The target was the addiction module toxin RelE from Planctomycetota.

Target sequence: MAYPEHRFSPEDFLQFFELHEFTDARSDLVLDDDDLYALQVCIMLAPDKPPVISGTGGLRKIRFAPSRLNLGKSGAYRICYAYFAEANIVLLVLVYTKNEQDNLSKAQKNAIRDALASIEEDLCN

Starting minibinder sequence: MEELEKEFEKFYKRYKRRFKFRARRLQKKGYKAYFYDEEYRNKDGNLVRILRYYIIDKDGKVILYGRTIFSEPNFSR

In silico complex, binder last:
Amino acid sequence: MAYPEHRFSPEDFLQFFELHEFTDARSDLVLDDDDLYALQVCIMLAPDKPPVISGTGGLRKIRFAPSRLNLGKSGAYRICYAYFAEANIVLLVLVYTKNEQDNLSKAQKNAIRDALASIEEDLCN
Amino acid sequence: MEELEKEFEKFYKRYKRRFKFRARRLQKKGYKAYFYDEEYRNKDGNLVRILRYYIIDKDGKVILYGRTIFSEPNFSR
Repeated sequence: MAYPEHRFSPEDFLQFFELHEFTDARSDLVLDDDDLYALQVCIMLAPDKPPVISGTGGLRKIRFAPSRLNLGKSGAYRICYAYFAEANIVLLVLVYTKNEQDNLSKAQKNAIRDALASIEEDLCN
Repeated sequence: MEELEKEFEKFYKRYKRRFKFRARRLQKKGYKAYFYDEEYRNKDGNLVRILRYYIIDKDGKVILYGRTIFSEPNFSR
């Protein structure tokens, strides 16, 4: 099935970058290019709607369940990303299942905040 | 049908140019930025195009991957 409701103009289309941690995790989870396209569409529909996680400097979280993974999976993935609106950039930071869980620790939030500030400086300025 | 493909090519070329501008900005900051695209038809016959982008620091470490995917049922046959 195509993605008919997701026709975007060039001005609406975002550029997607991945931290190496995201790239490694999605490879371990066997998320292929079709899964990633579906994720990109989900994010582009409303990239600023998920609230920023406190203490992270811009990290947002969504649930994601590509339809091809209906075998035993039911909205299983959590995707953490940052949205740099002025630059039209989405940075994909983390992907994990609900069984891997959970709330980010304060140390993780601090590391993410520092990483996002550095990456924003490099990509957006 | 050929007209729809031409419109997709115009869109893709414009998007790719924006991606290249970002690469030039990063190169001015001392990074190396490489990009390439690939295309294939998937099982449903839809054209899929992928822009890939690698940002490498001065030590040769890839620090970011750029990956934007287009799938074309809305742009082609």

Every structure and effect described here comes from a computational prediction of the interface, and none was confirmed by experiment.

The first mutant, L26N+D44Y+I69K, had a strongly negative predicted effect. In the starting binder, Leu26 on the helix lay against target Asp122 and Leu123, Ile69 on the third strand rested on target Asp33, Leu36 and Tyr37, and Asp44 sat in a loop with no steady partner. The mutant could not be placed reliably on the target. Making two hydrophobic contact residues polar probably did the damage, though their shares could not be separated.

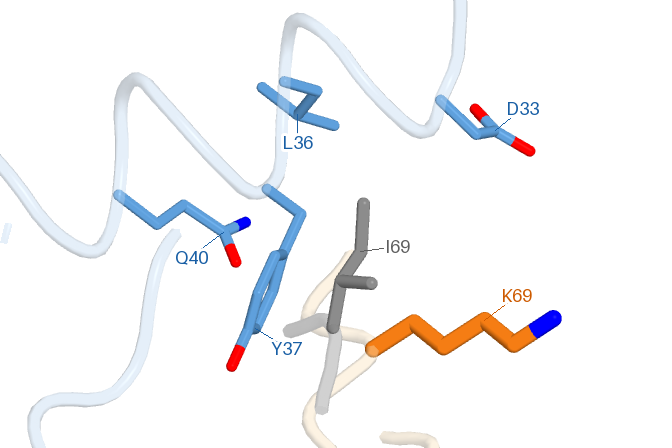
I69K beside target Asp33, Leu36, Tyr37 and Gln40, with the old side chain in gray, the new one in orange and target residues in blue. In every panel, a dashed line is a polar contact in that particular model; some don't hold up in repeat predictions, and the text doesn't count them.

For F11L+R18K+F19Y, all on the binder's helix, the predicted effect was negative. Phe11 had covered target Pro10 and Phe13, Arg18 had hydrogen-bonded to the backbone of those same residues, and Phe19 had leaned on target Gln15. Each swap looked conservative, yet together they left no dependable binding geometry from which to read new contacts.

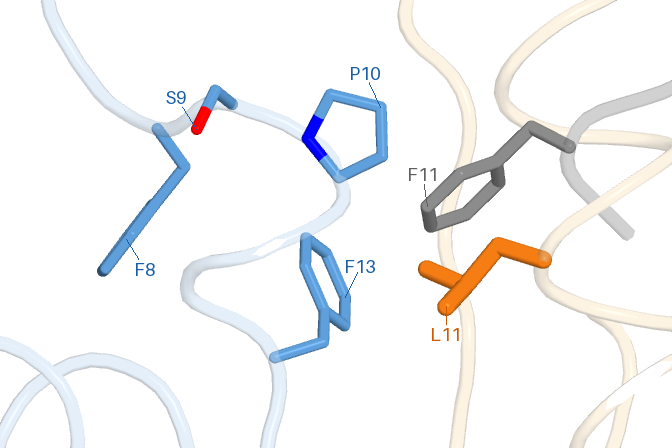
F11L with target Phe8, Ser9, Pro10 and Phe13.

F19L alone was neutral in the prediction, so the starting design remained the parent sequence. Leucine met target Gln15 just as phenylalanine had, which suggested that this helix position did not need an aromatic ring.

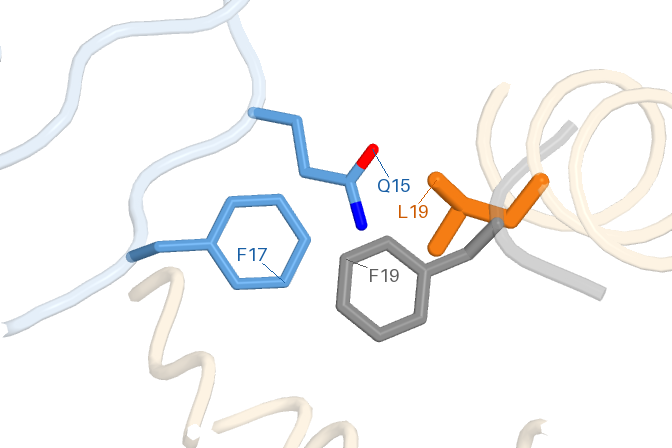
F19L next to target Gln15 and Phe17.

R22A+L64I+R67I came out negative. Binder Arg22 had reached from the helix to target Gln15, Phe17 and Ile89 and to the backbone of Ala87 and Leu123. On the third strand, Leu64 had met target Leu19, Ile119 and Leu123, while Arg67 had formed a salt bridge with target Asp33. Alanine could hardly match that reach, and β-branched isoleucines may have fitted poorly, but the modelled complex was too uncertain to assign blame.

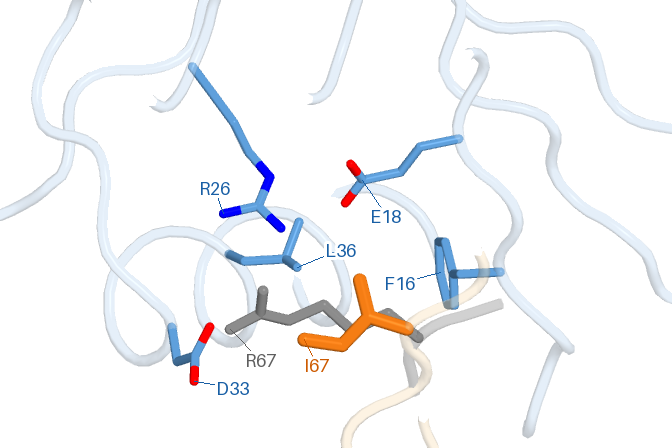
R67I among target Phe16, Glu18, Arg26, Asp33 and Leu36.

R67H had a positive predicted effect and became the parent sequence. Although the binder's arginine had paired with target Asp33, it had also held a positive charge close to target Arg26. Histidine gave up the salt bridge, kept the backbone pairing with target Phe16 and the contact with Leu36, and added a hydrogen bond to target Glu18. A shorter, mostly uncharged side chain plausibly relieved enough repulsion to outweigh the losses, which included some packing by binder Leu64 and Tyr65.

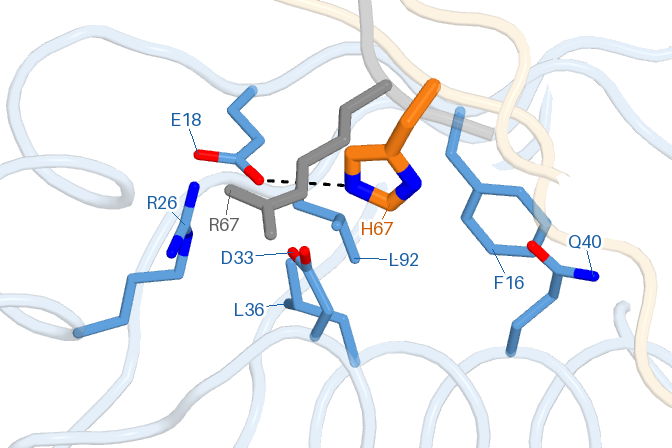
R67H with target Phe16, Glu18, Arg26, Asp33 and Leu36.

With Y15I+I63V+Y65E the predicted effect was positive, and all three mutations were carried forward. On the helix, Ile15 stayed against target Phe13 but lacked the tyrosine's hydrogen bonds to the target backbone. On the third strand, Val63 lost a marginal contact with target His20, and Glu65 kept the main-chain pairing with target Glu18. Binder Arg18 gained bonds to the backbone of target Pro10 and Phe13, while His67 let go of target Glu18. These contacts did not single out a cause.

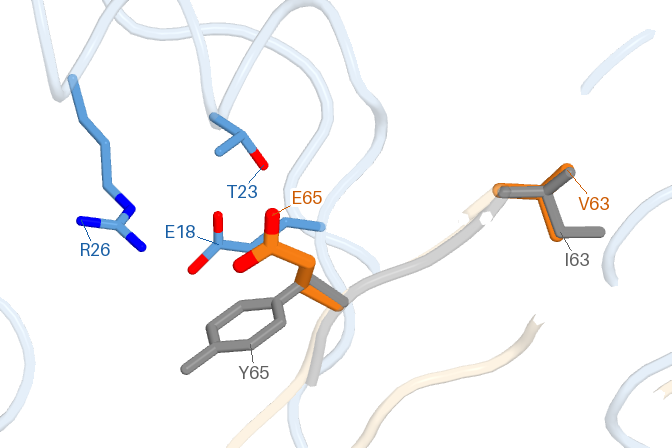
Y65E and I63V near target Glu18, Thr23 and Arg26.

F11A+R25K+T68N gave a positive predicted effect and took over as the parent sequence. Ala11 still touched target Pro10 and Phe13, and binder Glu7 and Lys10 now reached Pro10 too, as if a smaller side chain had let the helix settle differently. On the third strand, Asn68 bonded to the backbone of target Leu14 and Phe16, where threonine had bonded only to Leu14. Lys25, like the arginine before it, merely grazed target Asn125. Positions 11 and 68 were the likelier contributors, but neither was tested alone.

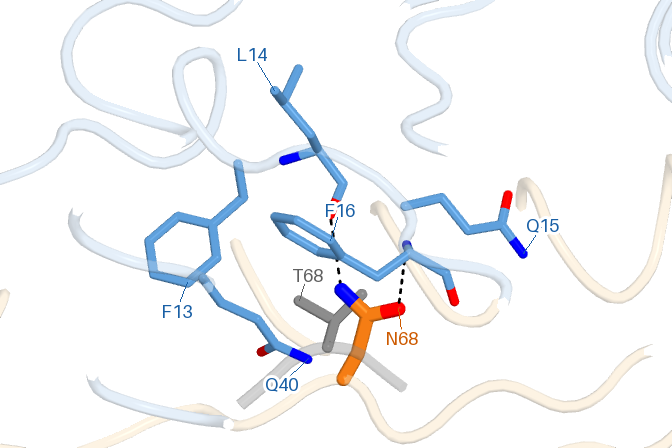
T68N alongside target Phe13, Leu14, Gln15, Phe16 and Gln40.

The reversion H67R was predicted to have a negative effect. Histidine in this parent sequence touched target Leu36 and bonded through its backbone to target Gln40. Arginine kept both and restored the salt bridge to target Asp33 and the pairing with Phe16, but it again approached target Arg26. The extra bonds did not make a better design, consistent with a penalty for placing like charges together.

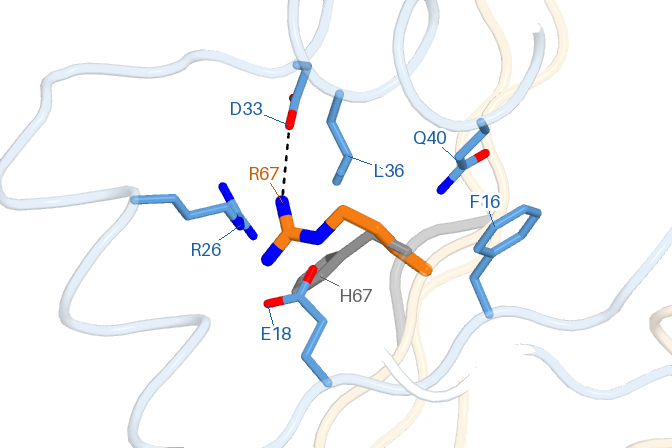
H67R among target Phe16, Arg26, Asp33, Leu36 and Gln40.

The predicted effect of K43E+V62P+H67R was strongly negative. Arg67 brought back the same mix of attraction to target Asp33 and repulsion from target Arg26. Of the binder's loop positions, 43 had no steady contact in either form, and 62 lost only a glancing one with target His20. Proline restricts the backbone and may have distorted the approach to the third strand, but the contacts did not explain the size of the drop.

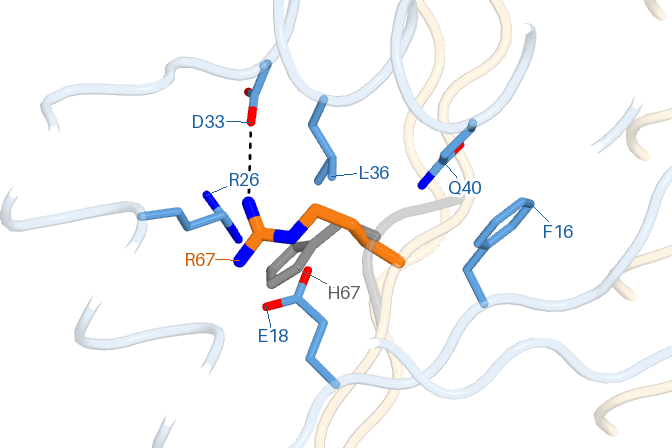
H67R facing target Glu18, Arg26, Asp33 and Leu36.

F19Q+F21K+R24K, all on the helix, had a negative predicted effect. Phe19, which by now lay against target Phe17, became a glutamine that hydrogen-bonded to target Gln15. Positions 21 and 24 made no lasting target contact before or after. Since leucine had been tolerated at 19 earlier, lost hydrophobic contact was a reasonable explanation, although the other mutations could have affected the binder's own fold.

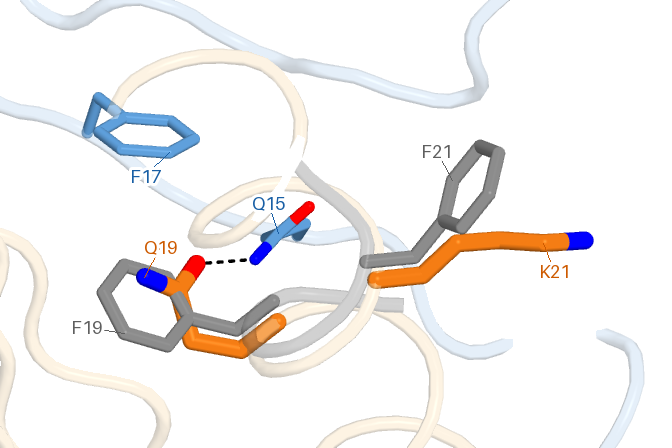
F19Q and F21K with target Gln15 and Phe17.

R22I made no appreciable difference to the prediction and was not kept. Isoleucine held on to target Phe17 but lost the arginine's contacts with target Ile89 and Leu123. Elsewhere, binder Lys29 exchanged bonds to the target backbone for a salt bridge with Asp122, and binder Tyr53 gained a hydrogen bond to target Gln15, which may have compensated.

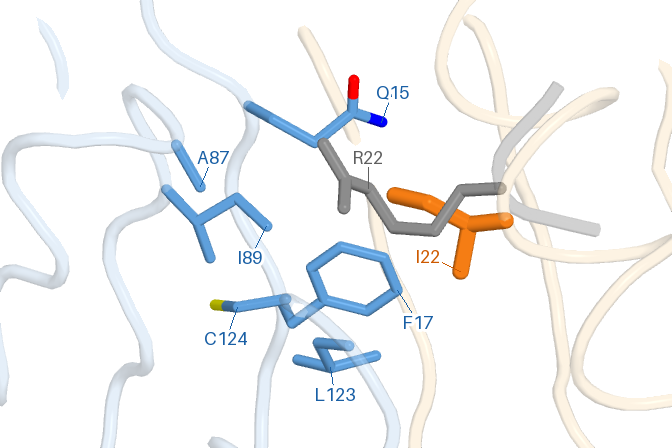
R22I beside target Gln15, Phe17, Ala87, Ile89 and Leu123.

For H67R+S71V+P73A, the prediction was negative. Val71 on the third strand met target Tyr37 as serine had, while Ala73 in the following loop lost the proline's backbone hydrogen bond to target Arg7. Arg67 again sat near target Arg26. That reversion had been unfavorable alone, so this mutant said little about the other two mutations.

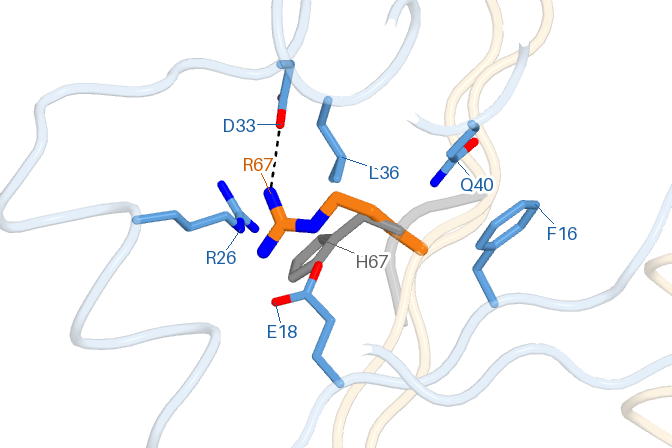
H67R near target Phe16, Arg26, Asp33 and Gln40.

R22I+Y31F+H67R also had a negative predicted effect. Ile22 again retained only target Phe17. In the loop after the helix, Phe31 still touched target Asp122 but had no hydroxyl with which to hydrogen-bond to it. That loss may have mattered, though the return of arginine beside target Arg26 could have accounted for the result.

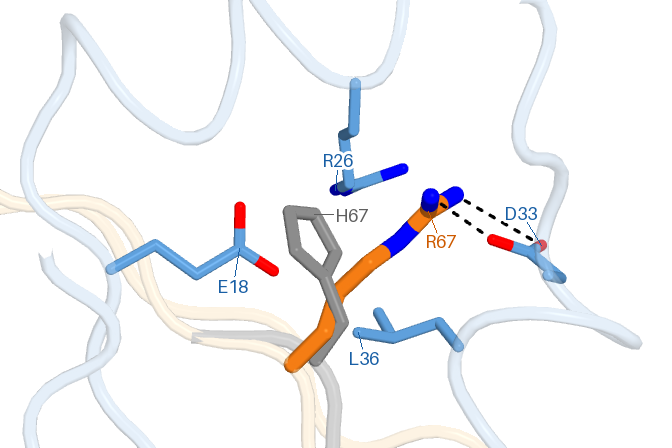
H67R with target Glu18, Arg26, Asp33 and Leu36.

The predicted effect of E7L+D57N+H67R was neutral, leaving the parent sequence in place. Near the start of the helix, Glu7 had touched only target Pro10, whereas leucine spread across target Phe8, Ser9, Pro10 and Phe13. Loop residue 57 had no steady partner either way, and Arg67 made its usual contacts. Added hydrophobic packing may have offset the arginine's cost, but E7L was not isolated.

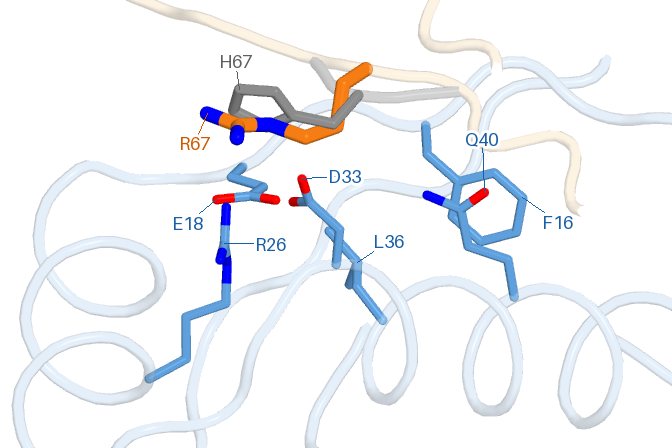
H67R next to target Phe16, Glu18, Arg26 and Asp33.

S76P left the prediction essentially unchanged and was not adopted. Serine in the binder's tail had made a backbone hydrogen bond to target Arg7, and proline made no stable contact. That peripheral bond apparently contributed little.

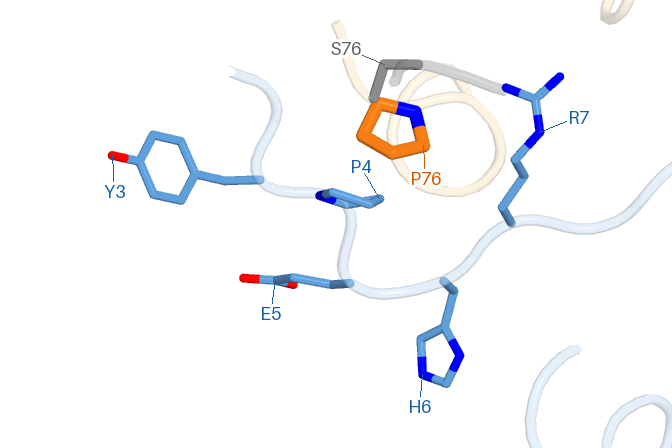
S76P beside target Tyr3, Pro4, Glu5, His6 and Arg7.

A11T+L26F+Y31F produced a large negative predicted effect. Thr11 still met target Pro10 and Phe13, but binder Glu7 and Lys10 lost their hold on Pro10. At the helix's other end, Phe26 touched target Leu123 as well as Asp122, while Phe31 lost both the tyrosine's hydrogen bond and its contact with Asp122. Extra bulk at both ends may have shifted the helix, although no single mutation could be blamed.

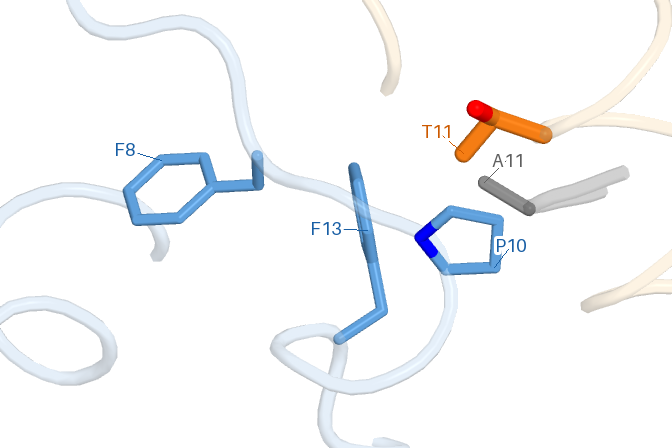
A11T with target Phe8, Pro10 and Phe13.

With Y53L+I55F+N68Y, the predicted effect was strongly negative. Tyr53 on the binder's second strand had lain along target Gln15, Phe16 and Phe17 and bonded to the Phe16 backbone, and leucine kept none of this. Tyr68 touched target Phe13 and Leu14 but gave up the asparagine's bonds to the target backbone. Phe55 made fuller contact with target Phe17 than isoleucine had. The new packing seemingly could not replace what was lost along the target's strand.

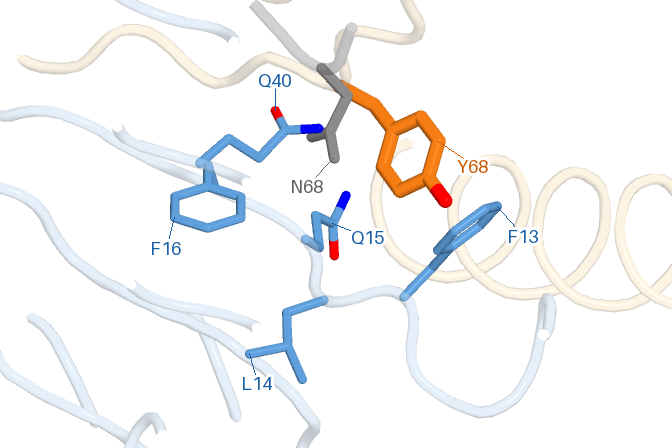
N68Y alongside target Phe13, Leu14, Gln15 and Phe16.

I50R+Y53W+V62N was strongly negative in the prediction. On the second strand, Arg50 turned a packing contact with target Asp33 into a salt bridge, and in the loop Asn62 hydrogen-bonded to target His20, which valine had only brushed. Trp53 kept target Gln15 and Phe17 but lost the contact and hydrogen bond with Phe16. Both mutants that replaced Tyr53 fared badly, hinting that its hydroxyl and fit mattered, though each carried other mutations.

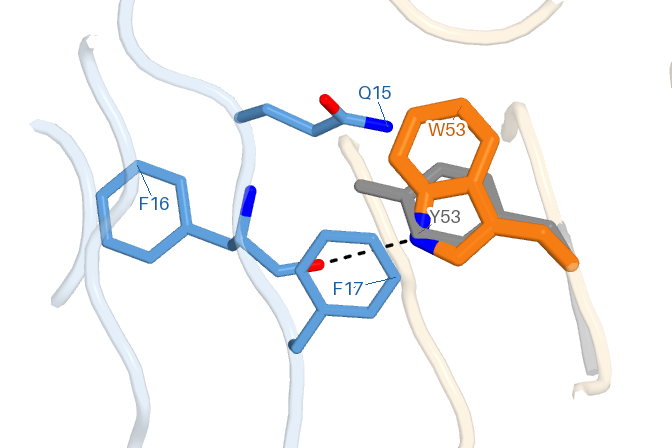
Y53W against target Gln15, Phe16 and Phe17.

The best design overall carried F11A+Y15I+R25K+I63V+Y65E+R67H+T68N. Its predicted improvement over the start was large, and its interface was modelled with confidence.

Final sequence: MEELEKEFEKAYKRIKRRFKFRARKLQKKGYKAYFYDEEYRNKDGNLVRILRYYIIDKDGKVVLEGHNIFSEPNFSR

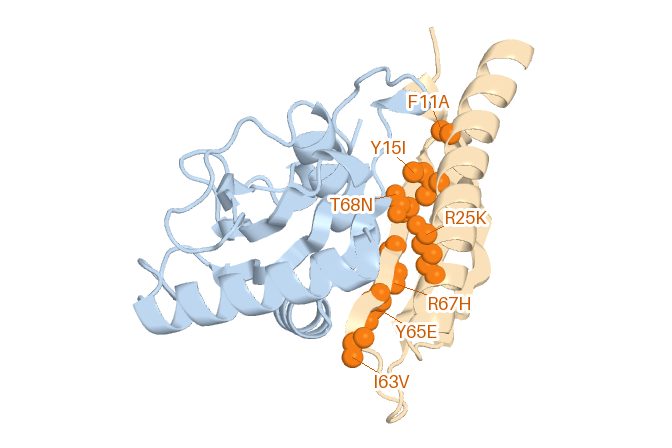
The whole final complex, with the target in pale blue, the binder in pale orange and side chains that differ from the start as orange spheres.

Taken together, the predictions favored a binder that satisfied the target's backbone from Leu14 to Glu18. Binder Tyr53 and Asn68 offered side-chain hydrogen bonds there, and position 65 paired through its main chain. The best-isolated preference was for histidine over arginine at binder position 67, probably because reaching target Asp33 from there also meant approaching target Arg26. Nearby, hydrophobic Ile69 covered target Leu36 and Tyr37.

Along the helix, the favored design had a small alanine at 11 and an isoleucine at 15 around target Phe13, and a hydrophobic residue at 19 by target Phe17. Binder Leu64 extended that packing to target Leu19 and Leu123, while Leu26 and the hydroxyl-bearing Tyr31 held target Asp122. Leucine at 19, isoleucine at 22 and proline at 76 were each tolerated.

On the weaker evidence of combined mutations, the predictions argued against polar residues at binder positions 19, 26 and 69, proline at 62, a bulky ring at 68, and replacing Tyr31 or Tyr53. They also gave no automatic reward for a new salt bridge, whose value seemed to depend on neighboring charges and on what was given up with it.